# Reshaping a minibinder against a tetratricopeptide repeat protein

The target was a tetratricopeptide repeat protein from Selenomonadaceae: MTDKEWMQLELNRMVKAEGGKISVERMTEIVSDLSRRLRENPNLPREVNTLTADELIARARQKTGEERYRIIKRILRMEPDNLTAACMQIEYLAQNADDRVHHYEDLTRKATAQFEEQGMFSEENIGKFWAMPATKPYMFLRLSYLESLLAARKLRLAAKECEEMLRLSEHDGLGRRYQLMFIYAAIEEGDAAIQLYQRYEEGVALMYLPLAMLFYRLGKMKMARNFLQELAAVNTDTEAFFERGVRGDLPRRAPGRHAGSFAIGTMEEFGEAVADNEFAFIGMDAFFAWGLTELRGEQESA

The starting design was a minibinder of 71 residues: MKRVDDFESDEALLAFIQGLAEKIRRGEADKETVKQFELLLFHIDDDLFEEMQKRVDVYEVLRLIRERRRR

Predicted structure:
């Protein structure tokens, strides 16, 4: 490995050994010490001969192409049941979107059976899968399967996957309730959307936007208008968002931002919604035109 | 929970929704009353919504629900 890779590896090992959180001062001390050790023995990166599966996963994430794939295969030789590595491998094996769904479906079935044998689906654990370290990789697998279904436009199956993920994670640490609302809007599942809205009781743009879209699709225009007005009340960029929708210029996630990193009540919130739920906005030109007229309708009724 | 199809007539439905709305306006509604109101209101068509609006200010009731949820 390179000097830089060795430094990162040893930094991560020392941070983990100290409980996972360290001060800026302590990190500076560690980096200084690692730099000194590397100067005193330039062969240290070449002398590394044992890596854990977690360390190999971290290295694989920094690589691409064949180098990354070789590391994934090495992880799976060490730990044939490693779910993270198996998910990474699927991205090399899948030949198309539908084949990718097939691979994740098979892996999910296998992993579910294994977790059932281990007693992980007990009443005590249901609702806690995101919080528990032992089941968190399984939740990432379910997320990957969900994303494969959405990419293949298998929206009813994606809804079922979201519903299961909400059952397994009571507090919805992954934020799947908002995506499920957009799915319900796209497939016009009014009853399920209302129940989901009532379950979480949130007055937020990520609930109001898909509800406005749902009621618009159902031809229930009074309720669509109601949720559009709610959306405008909690996000001051709502009219601007609809203007962009009419122009075919929907916002994207801001450059350099991670998923989930956005300013609530701004255009960034809409950029996040669009980035996660592109399937829901396909063919919605009439919705945006209608909504823009409604948002300006106070001018007409005055 | 009552559903729209459980009612013998539009009049029975609208009267029932009106009763729930009045409880909400008076501040006498629990969570189940609010959920029952929303379930019925969200499933009626625009014509019935307009008839409901003639009986009670539905938009005011919805605003009250939202304000209580934001607290």
């Amino acid at each position: 490995m390179t000097d830089k890779e060795w430094m990162q590896l040893e930094l991560n090992r020392m941070v983990k050994a100290e409980g996972g959180k360290i001060s800026v001062e302590r990190m500076t001390e560690i980096v200084s010490d690692l730099s000194r050790r590397l100067r005193e023995n330039p062969n240290l990166p070449r002398e590394v001969n044992t890596l854990t599966a977690d360390e190999l996963i971290a290295r694989a994430r920094q690589k691409t192409g064949e180098e990354r794939y070789r590391i994934i295969k090495r992880i799976l030789r060490m730990e044939p049941d490693n779910l993270t590595a198996a998910c990474m491998q699927i991205e090399y094996l899948a030949q198309n979107a539908d084949d990718r769904v097939h691979h994740y479906e098979d892996l999910t079935r296998k992993a579910t059976a294994q977790f059932e044998e281990q007693g992980m689906f007990s009443e005590e654990n249901i609702g806690k899968f995101w919080a528990m370290p032992a089941t968190k990789p399984y939740m990432f697998l379910r997320l990957s399967y969900l994303e494969s279904l959405l990419a293949a436009r298998k929206l009813r199956l994606a809804a079922k996957e979201c519903e299961e993920m909400l059952r397994l994670s009571e507090h919805d640490g992954l934020g799947r309730r908002y995506q499920l609302m957009f799915i319900y809007a796209a497939i016009e599942e009014g009853d399920a959307a209302i129940q989901l809205y009532q379950r979480y009781e949130e007055g937020v743009a990520l609930m109001y936007l898909p509800l406005a879209m749902l009621f618009y699709r159902l031809g229930k225009m009074k309720m669509a208008r109601n949720f559009l007005q709610e959306l405008a009340a909690v996000n001051t960029d709502t009219e601007a968002f609809f203007e962009r929708g009419v122009r075919g210029d929907l916002p994207r996630r801001a450059p350099g931002r991670h998923a989930g990193s956005f300013a609530i009540g701004t255009m960034e919130e809409f950029g996040e919604a669009v980035a996660d739920n592109e399937f829901a906005f396909i063919g919605m030109d009439a919705f945006f035109a209608w909504g823009l007229t409604e948002l300006r309708g106070e001018q007409e009724s005055a | 929970m009552k559903r729209v199809d459980d009612f013998e007539s539009d009049e029975a439905l609208l009267a029932f929704i009106q009763g729930l709305a009045e409880k909400i306006r008076r501040g006498e509604a629990d969570k189940e009353t609010v959920k029952q109101f929303e379930l019925l209101l969200f499933h009626i068509d625009d014509d019935l919504f307009e008839e409901m609006q003639k009986r009670v200010d539905v938009y005011e009731v919805l605003r009250l629900i939202r304000e209580r949820r934001r607290r």

Let's begin with the site. The target's helices offered nonpolar I194, F215, M223 and F227 among polar and charged residues such as D191, Q198, K222 and E230, while loops contributed E201, G219 and K220. Throughout, positions up to 71 are the binder's, and three-digit positions are the target's.

Nothing was measured in a lab: the structures were predicted, and each effect was judged from the computed interface. A script chose the swaps, and each mutant was compared with the baseline, the best design up to that point.

## 1. Positions 5 and 68

We start with D to K at position 5 and R to F at position 68, where neither original residue had a lasting target contact. The pair was predicted to be neutral, and the baseline stayed. The replacements made no stable contact either, which probably explains the result. Elsewhere, K31 lost its salt bridge to target E201 at no evident cost.

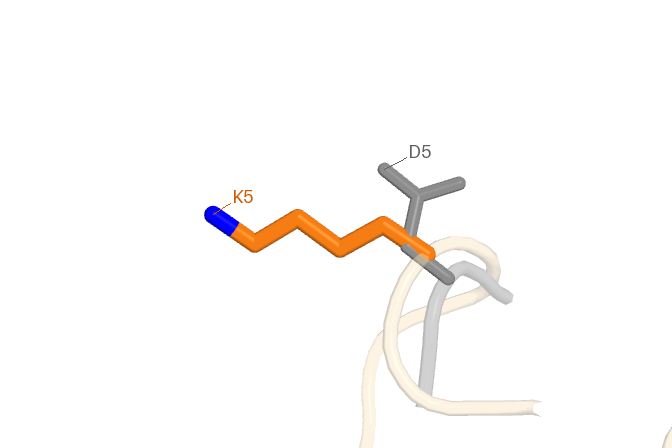
D to K at position 5, old side chain gray and new orange, with no target residue (blue in other close-ups) near enough to draw. Dashes in these pictures mark polar contacts in a single prediction; the text follows the consensus of the predictions, so the two can differ.

## 2. Position 46

Next came D to T at position 46, in helix 3. The aspartate lay against target K220, M221 and K222, hydrogen bonding to the backbone of the last two. The modelled interaction got far weaker. Threonine only grazed G219, and L41 lost contact with target M223. A short, branched side chain probably could not reproduce the carboxylate's hold on that backbone.

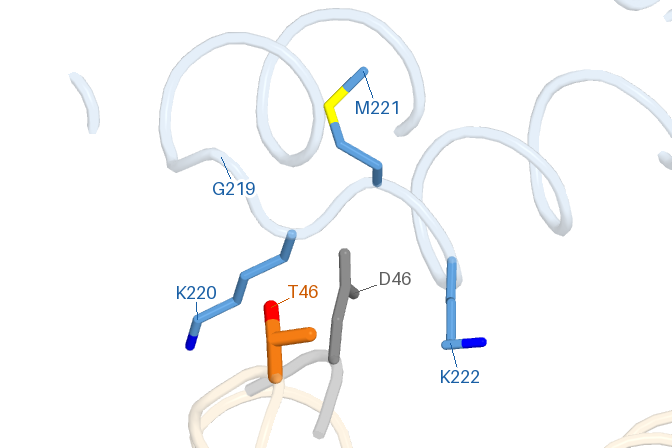
D to T at position 46, with target G219, K220, M221 and K222.

## 3. Positions 42 and 46

This mutant combined F to Y at position 42 with D to L at position 46. F42, in helix 2, nestled among target I194, F215, M223 and F227, while D46 bonded to the target backbone. The combination was predicted to be severely damaging. The binder could not be placed reliably, so we can only suspect a buried hydroxyl, the missing carboxylate, or both.

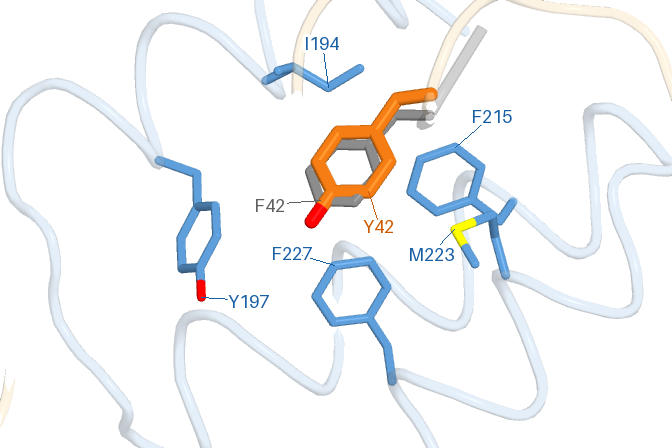
F to Y at position 42, with target I194, Y197, F215, M223 and F227.

## 4. Positions 69 and 70

Now to helix 4, with R to E at position 69 and R to Q at position 70. R69 brushed target Y197 and E201, and R70 brushed V234. This mutant was predicted to bind more weakly. Neither new residue kept a steady contact. Losing positive charge near the acidic E201 may have hurt, although the swaps cannot be separated.

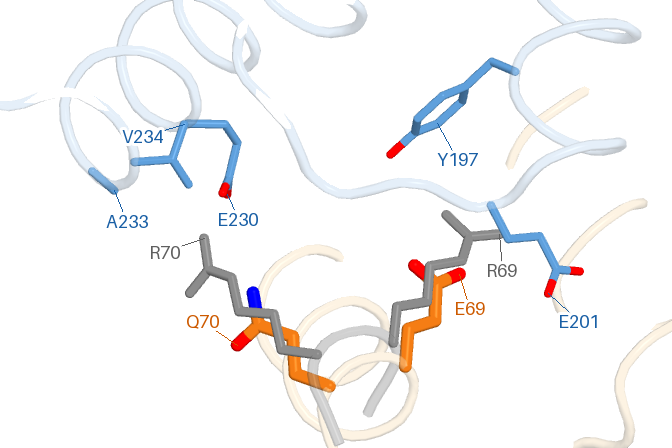
R to E at position 69 and R to Q at position 70, with target Y197, E201 and V234.

## 5. Positions 42 and 44

Here F to M at position 42 came with I to M at position 44. F42 occupied the nonpolar patch, and I44, in a loop, just reached target K220. The swaps were predicted to be tolerated, leaving the baseline unchanged. M42 lay against I194, Y197, Q198, F215 and F227, while M44 remained peripheral. A flexible hydrophobic side chain could apparently stand in for the ring.

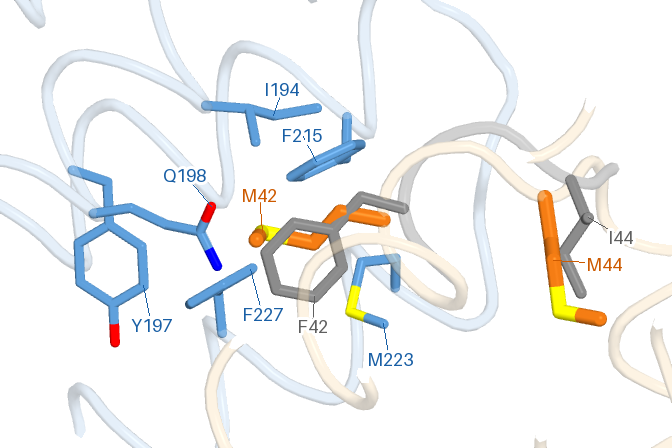
F to M at position 42 and I to M at position 44, with target I194, Y197, F215 and F227.

## 6. Positions 35 and 43

Consider two swaps in helix 2: K to D at position 35 and H to D at position 43. K35 rested against target Q198 and bonded to it through the backbone. H43 hydrogen bonded to D191 and, through its backbone, to K220. The pair was predicted to be advantageous and became the baseline.

Both backbone bonds survived, D43 gained a salt bridge to K220, and K31 gained a hydrogen bond to the backbone of Q198. These gains perhaps outweighed placing like charges together, D35 near E201 and D43 near D191, but neither swap can take the credit alone.

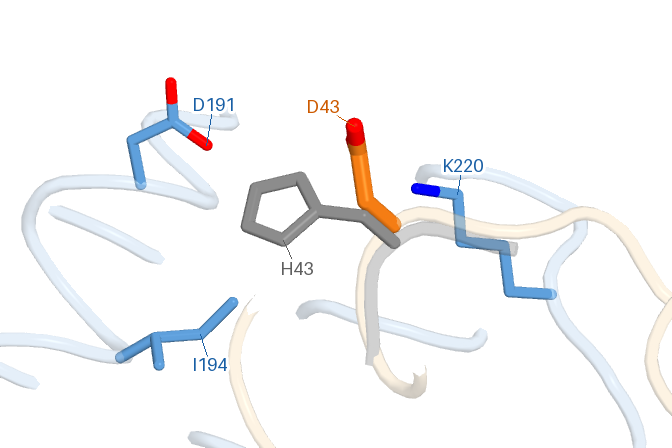
H to D at position 43, with target D191, I194 and K220.

## 7. Position 66

R to K at position 66 replaced a helix 4 arginine that leaned on target E230 and formed a salt bridge with it. The modelled interaction hardly changed, so the baseline kept arginine. Lysine gave up the packing but retained the bridge, suggesting that positive charge was enough here.

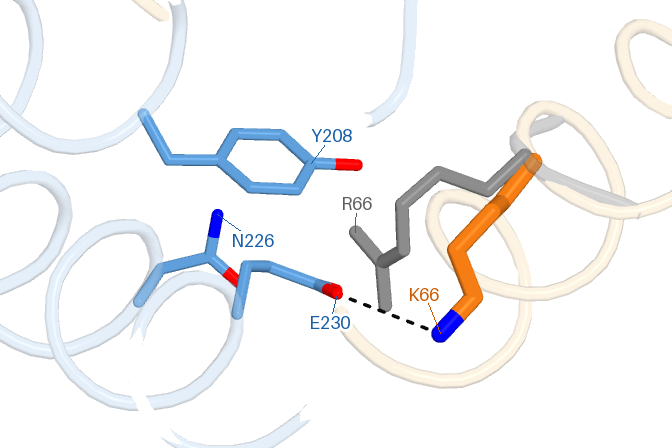
R to K at position 66, with target Y208, N226 and E230.

## 8. Positions 44 and 62

Then came I to L at position 44 and L to A at position 62. I44 skimmed target K220, and L62, in helix 4, skimmed M223 and N226. Together they were predicted to be deleterious. Both replacements made only faint contacts. Although K31 and Y59 gained packing, D43 lost its backbone bond to K220, and R69 lost a salt bridge that it had by then formed with E201. The binder may have settled differently.

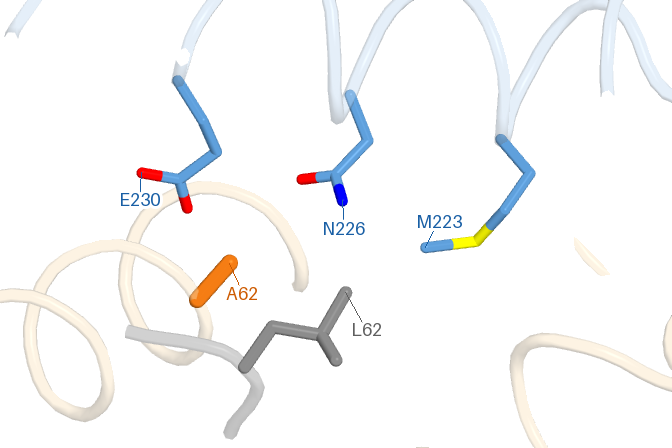
L to A at position 62, with target M223, N226 and E230.

## 9. Position 43

Take D to S at position 43. The aspartate had a salt bridge and a backbone hydrogen bond to target K220, and sat near the acidic D191. The mutant was predicted to bind more tightly, and serine joined the baseline. S43 kept only the backbone bond, while L41 lost contact with M223 and F42 lost its own backbone bond to K220. Relief from repulsion by D191 plausibly outweighed those losses.

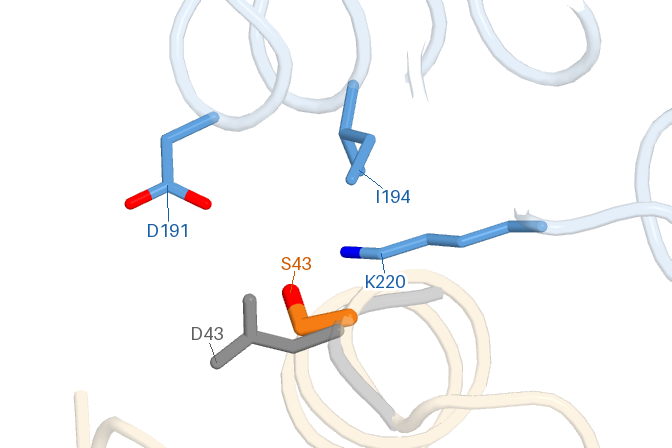
D to S at position 43, with target D191, I194 and K220.

## 10. Positions 43 and 46

S to Y at position 43 was paired with D to Q at position 46. S43 bonded to target K220, and D46 to the backbone of M221 and K222. Predicted binding fell sharply. Y43 hydrogen bonded to D191 instead, Q46 merely rested on K222, and L39 lost contact with I194. The missing backbone bonds were a likely cause, though tyrosine's bulk may have contributed.

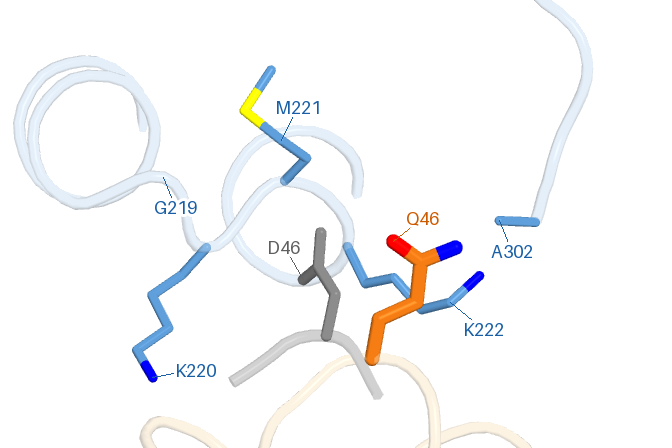
D to Q at position 46, with target G219, K220, M221 and K222.

## 11. Positions 38 and 46

This time E to V at position 38 accompanied D to Q at position 46. E38, in helix 2, hydrogen bonded to target Q198, and D46 held the backbone of M221 and K222. The result was predicted to be strongly deleterious. No dependable binding arrangement emerged, leaving no contacts to interpret, but every mutant lacking D46 had fared similarly.

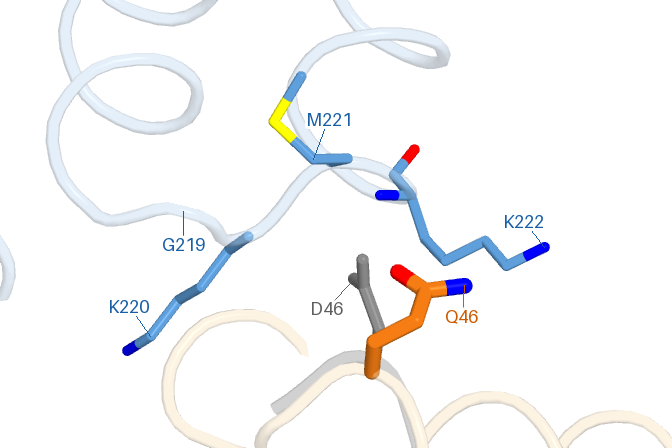
D to Q at position 46, overlaid on the earlier design's pose, with target G219, K220, M221 and K222.

## 12. Position 42

Now consider F to K at position 42, where the ring contacted target I194, F215, M223 and F227. The mutant was predicted to bind far more weakly, and its placement was uncertain. Since methionine had been tolerated, the likely problem was burying a charge among nonpolar side chains.

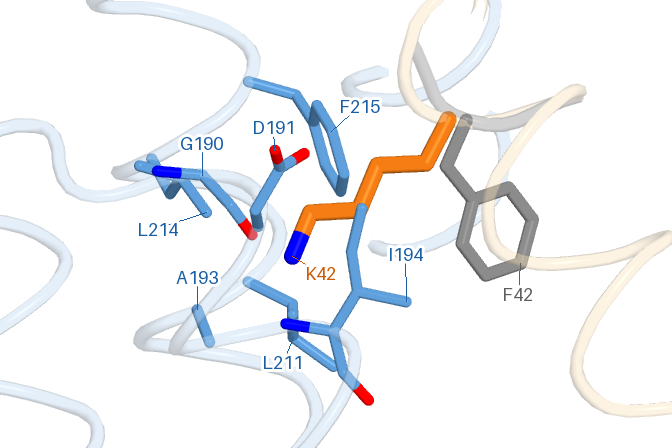
F to K at position 42, overlaid on the earlier design's pose, with target D191, I194, L211 and F215.

## 13. Position 62

L to R at position 62 replaced a leucine in light contact with target M223 and N226. The swap was predicted to be neutral and was not kept. Yet arginine pressed against M223, N226 and F227, hydrogen bonded to N226 and formed a salt bridge with E230. The cost of immobilizing and desolvating it may have offset those gains.

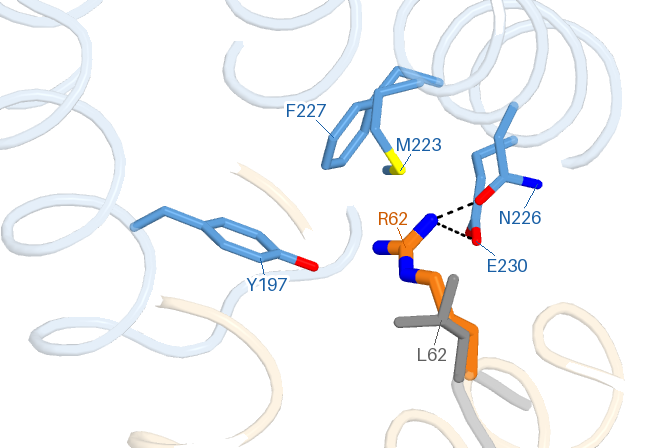
L to R at position 62, with target M223, N226, F227 and E230.

## 14. Positions 38 and 66

Here we have E to D at position 38 and R to N at position 66. E38 bonded to target Q198, and R66 paired with E230. The modelled interaction became much weaker. D38 scarcely reached Q198. N66 hydrogen bonded to Y197 and touched Y208 and E230, but the salt bridge was gone, as was R69's to E201. Shorter reach and lost charge could both have mattered.

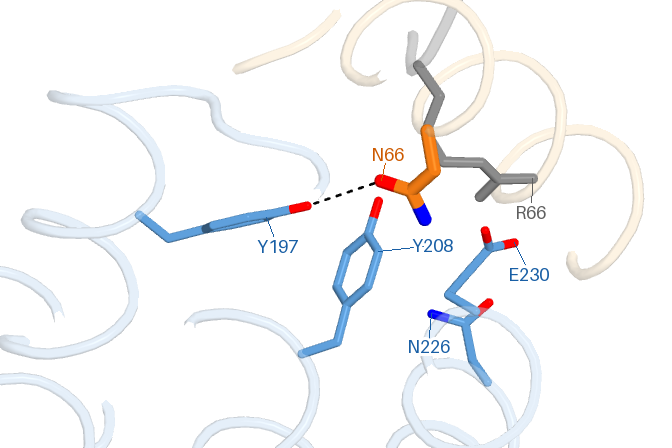
R to N at position 66, with target Y197, Y208, N226 and E230.

## 15. Positions 38 and 62

E to I at position 38 came with L to F at position 62. E38 bonded to target Q198, while L62 grazed M223 and N226. Both together were predicted to be tolerated, and the baseline stood. I38 lay against Y197, F62 met M223 and N226, and L41 and F42 gained packing. That may have balanced the loss of two salt bridges, R3 to D191 and R69 to E201.

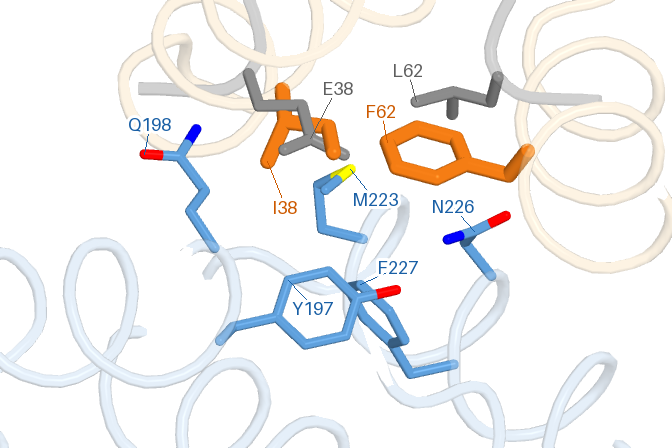
E to I at position 38 and L to F at position 62, with target Y197, Q198, M223 and N226.

## 16. Positions 31 and 39

Back in helix 2, the swaps were K to E at position 31 and L to I at position 39. K31 formed a salt bridge with target E201 and bonded to the backbone of Q198, while L39 rested on I194. The pair was predicted to be highly damaging. E31 faced the like charge of E201, and I39 only brushed I194 and Q198. Because the first mutant lost the same bridge harmlessly, repulsion or poorer packing seemed the likelier cause.

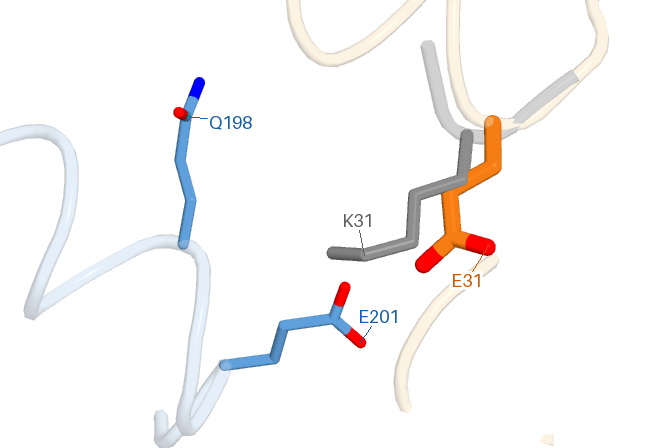
K to E at position 31, with target Q198 and E201.

## 17. Position 69

R to H at position 69 replaced an arginine that, in this baseline, lay against target E201 and formed a salt bridge with it. The mutant was predicted to bind much more weakly. Histidine, shorter and mostly uncharged, hardly reached E201. Losing positive charge probably mattered, but mutant 15 had shed this bridge without a net penalty, so the contacts do not fully explain the drop.

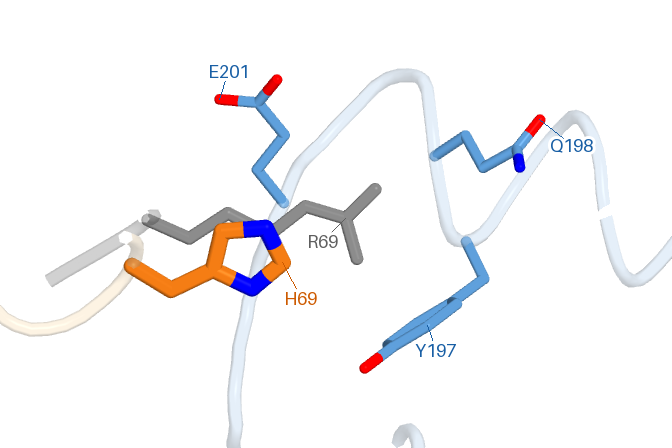
R to H at position 69, with target Y197, Q198 and E201.

## What the target wants

The best design was mutant 9, predicted to bind far more tightly than the start. Its net swaps were K to D at position 35 and H to S at position 43: MKRVDDFESDEALLAFIQGLAEKIRRGEADKETVDQFELLLFSIDDDLFEEMQKRVDVYEVLRLIRERRRR

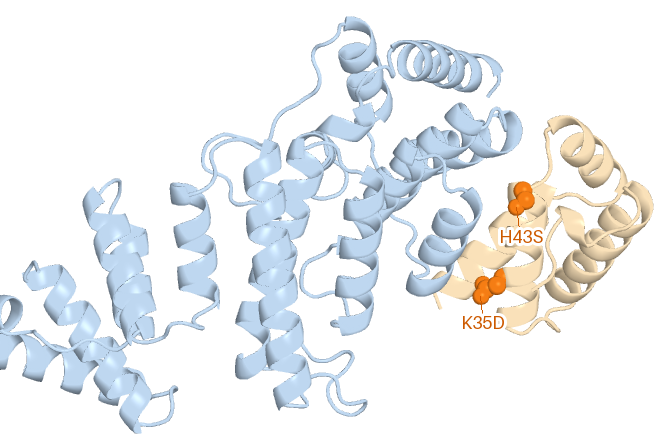
The final complex, target pale blue and binder pale orange, with side chains that differ from the start as orange spheres.

So what should you take away? The predictions favored a hydrophobic side chain at binder position 42, phenylalanine or methionine, against target I194, F215 and F227. They favored aspartate at 46, bonded to the backbone of M221 and K222, and a small, uncharged serine at 43, near D191. F49 and E50 also contacted target K222 but were never varied, and the swap to D35 was never tested alone.

Around that core, the predictions favored positive side chains facing the target's glutamates: K31 and R69 toward E201, and arginine or lysine at 66 toward E230. Positions 38 and 62 accepted some alternatives, though extra contacts there brought no predicted gain.

The predictions argued against replacing D46, burying a charge at 42, and giving up positive charge at 69. The same caution probably applies at 31 and 66, where that charge was removed only in paired swaps.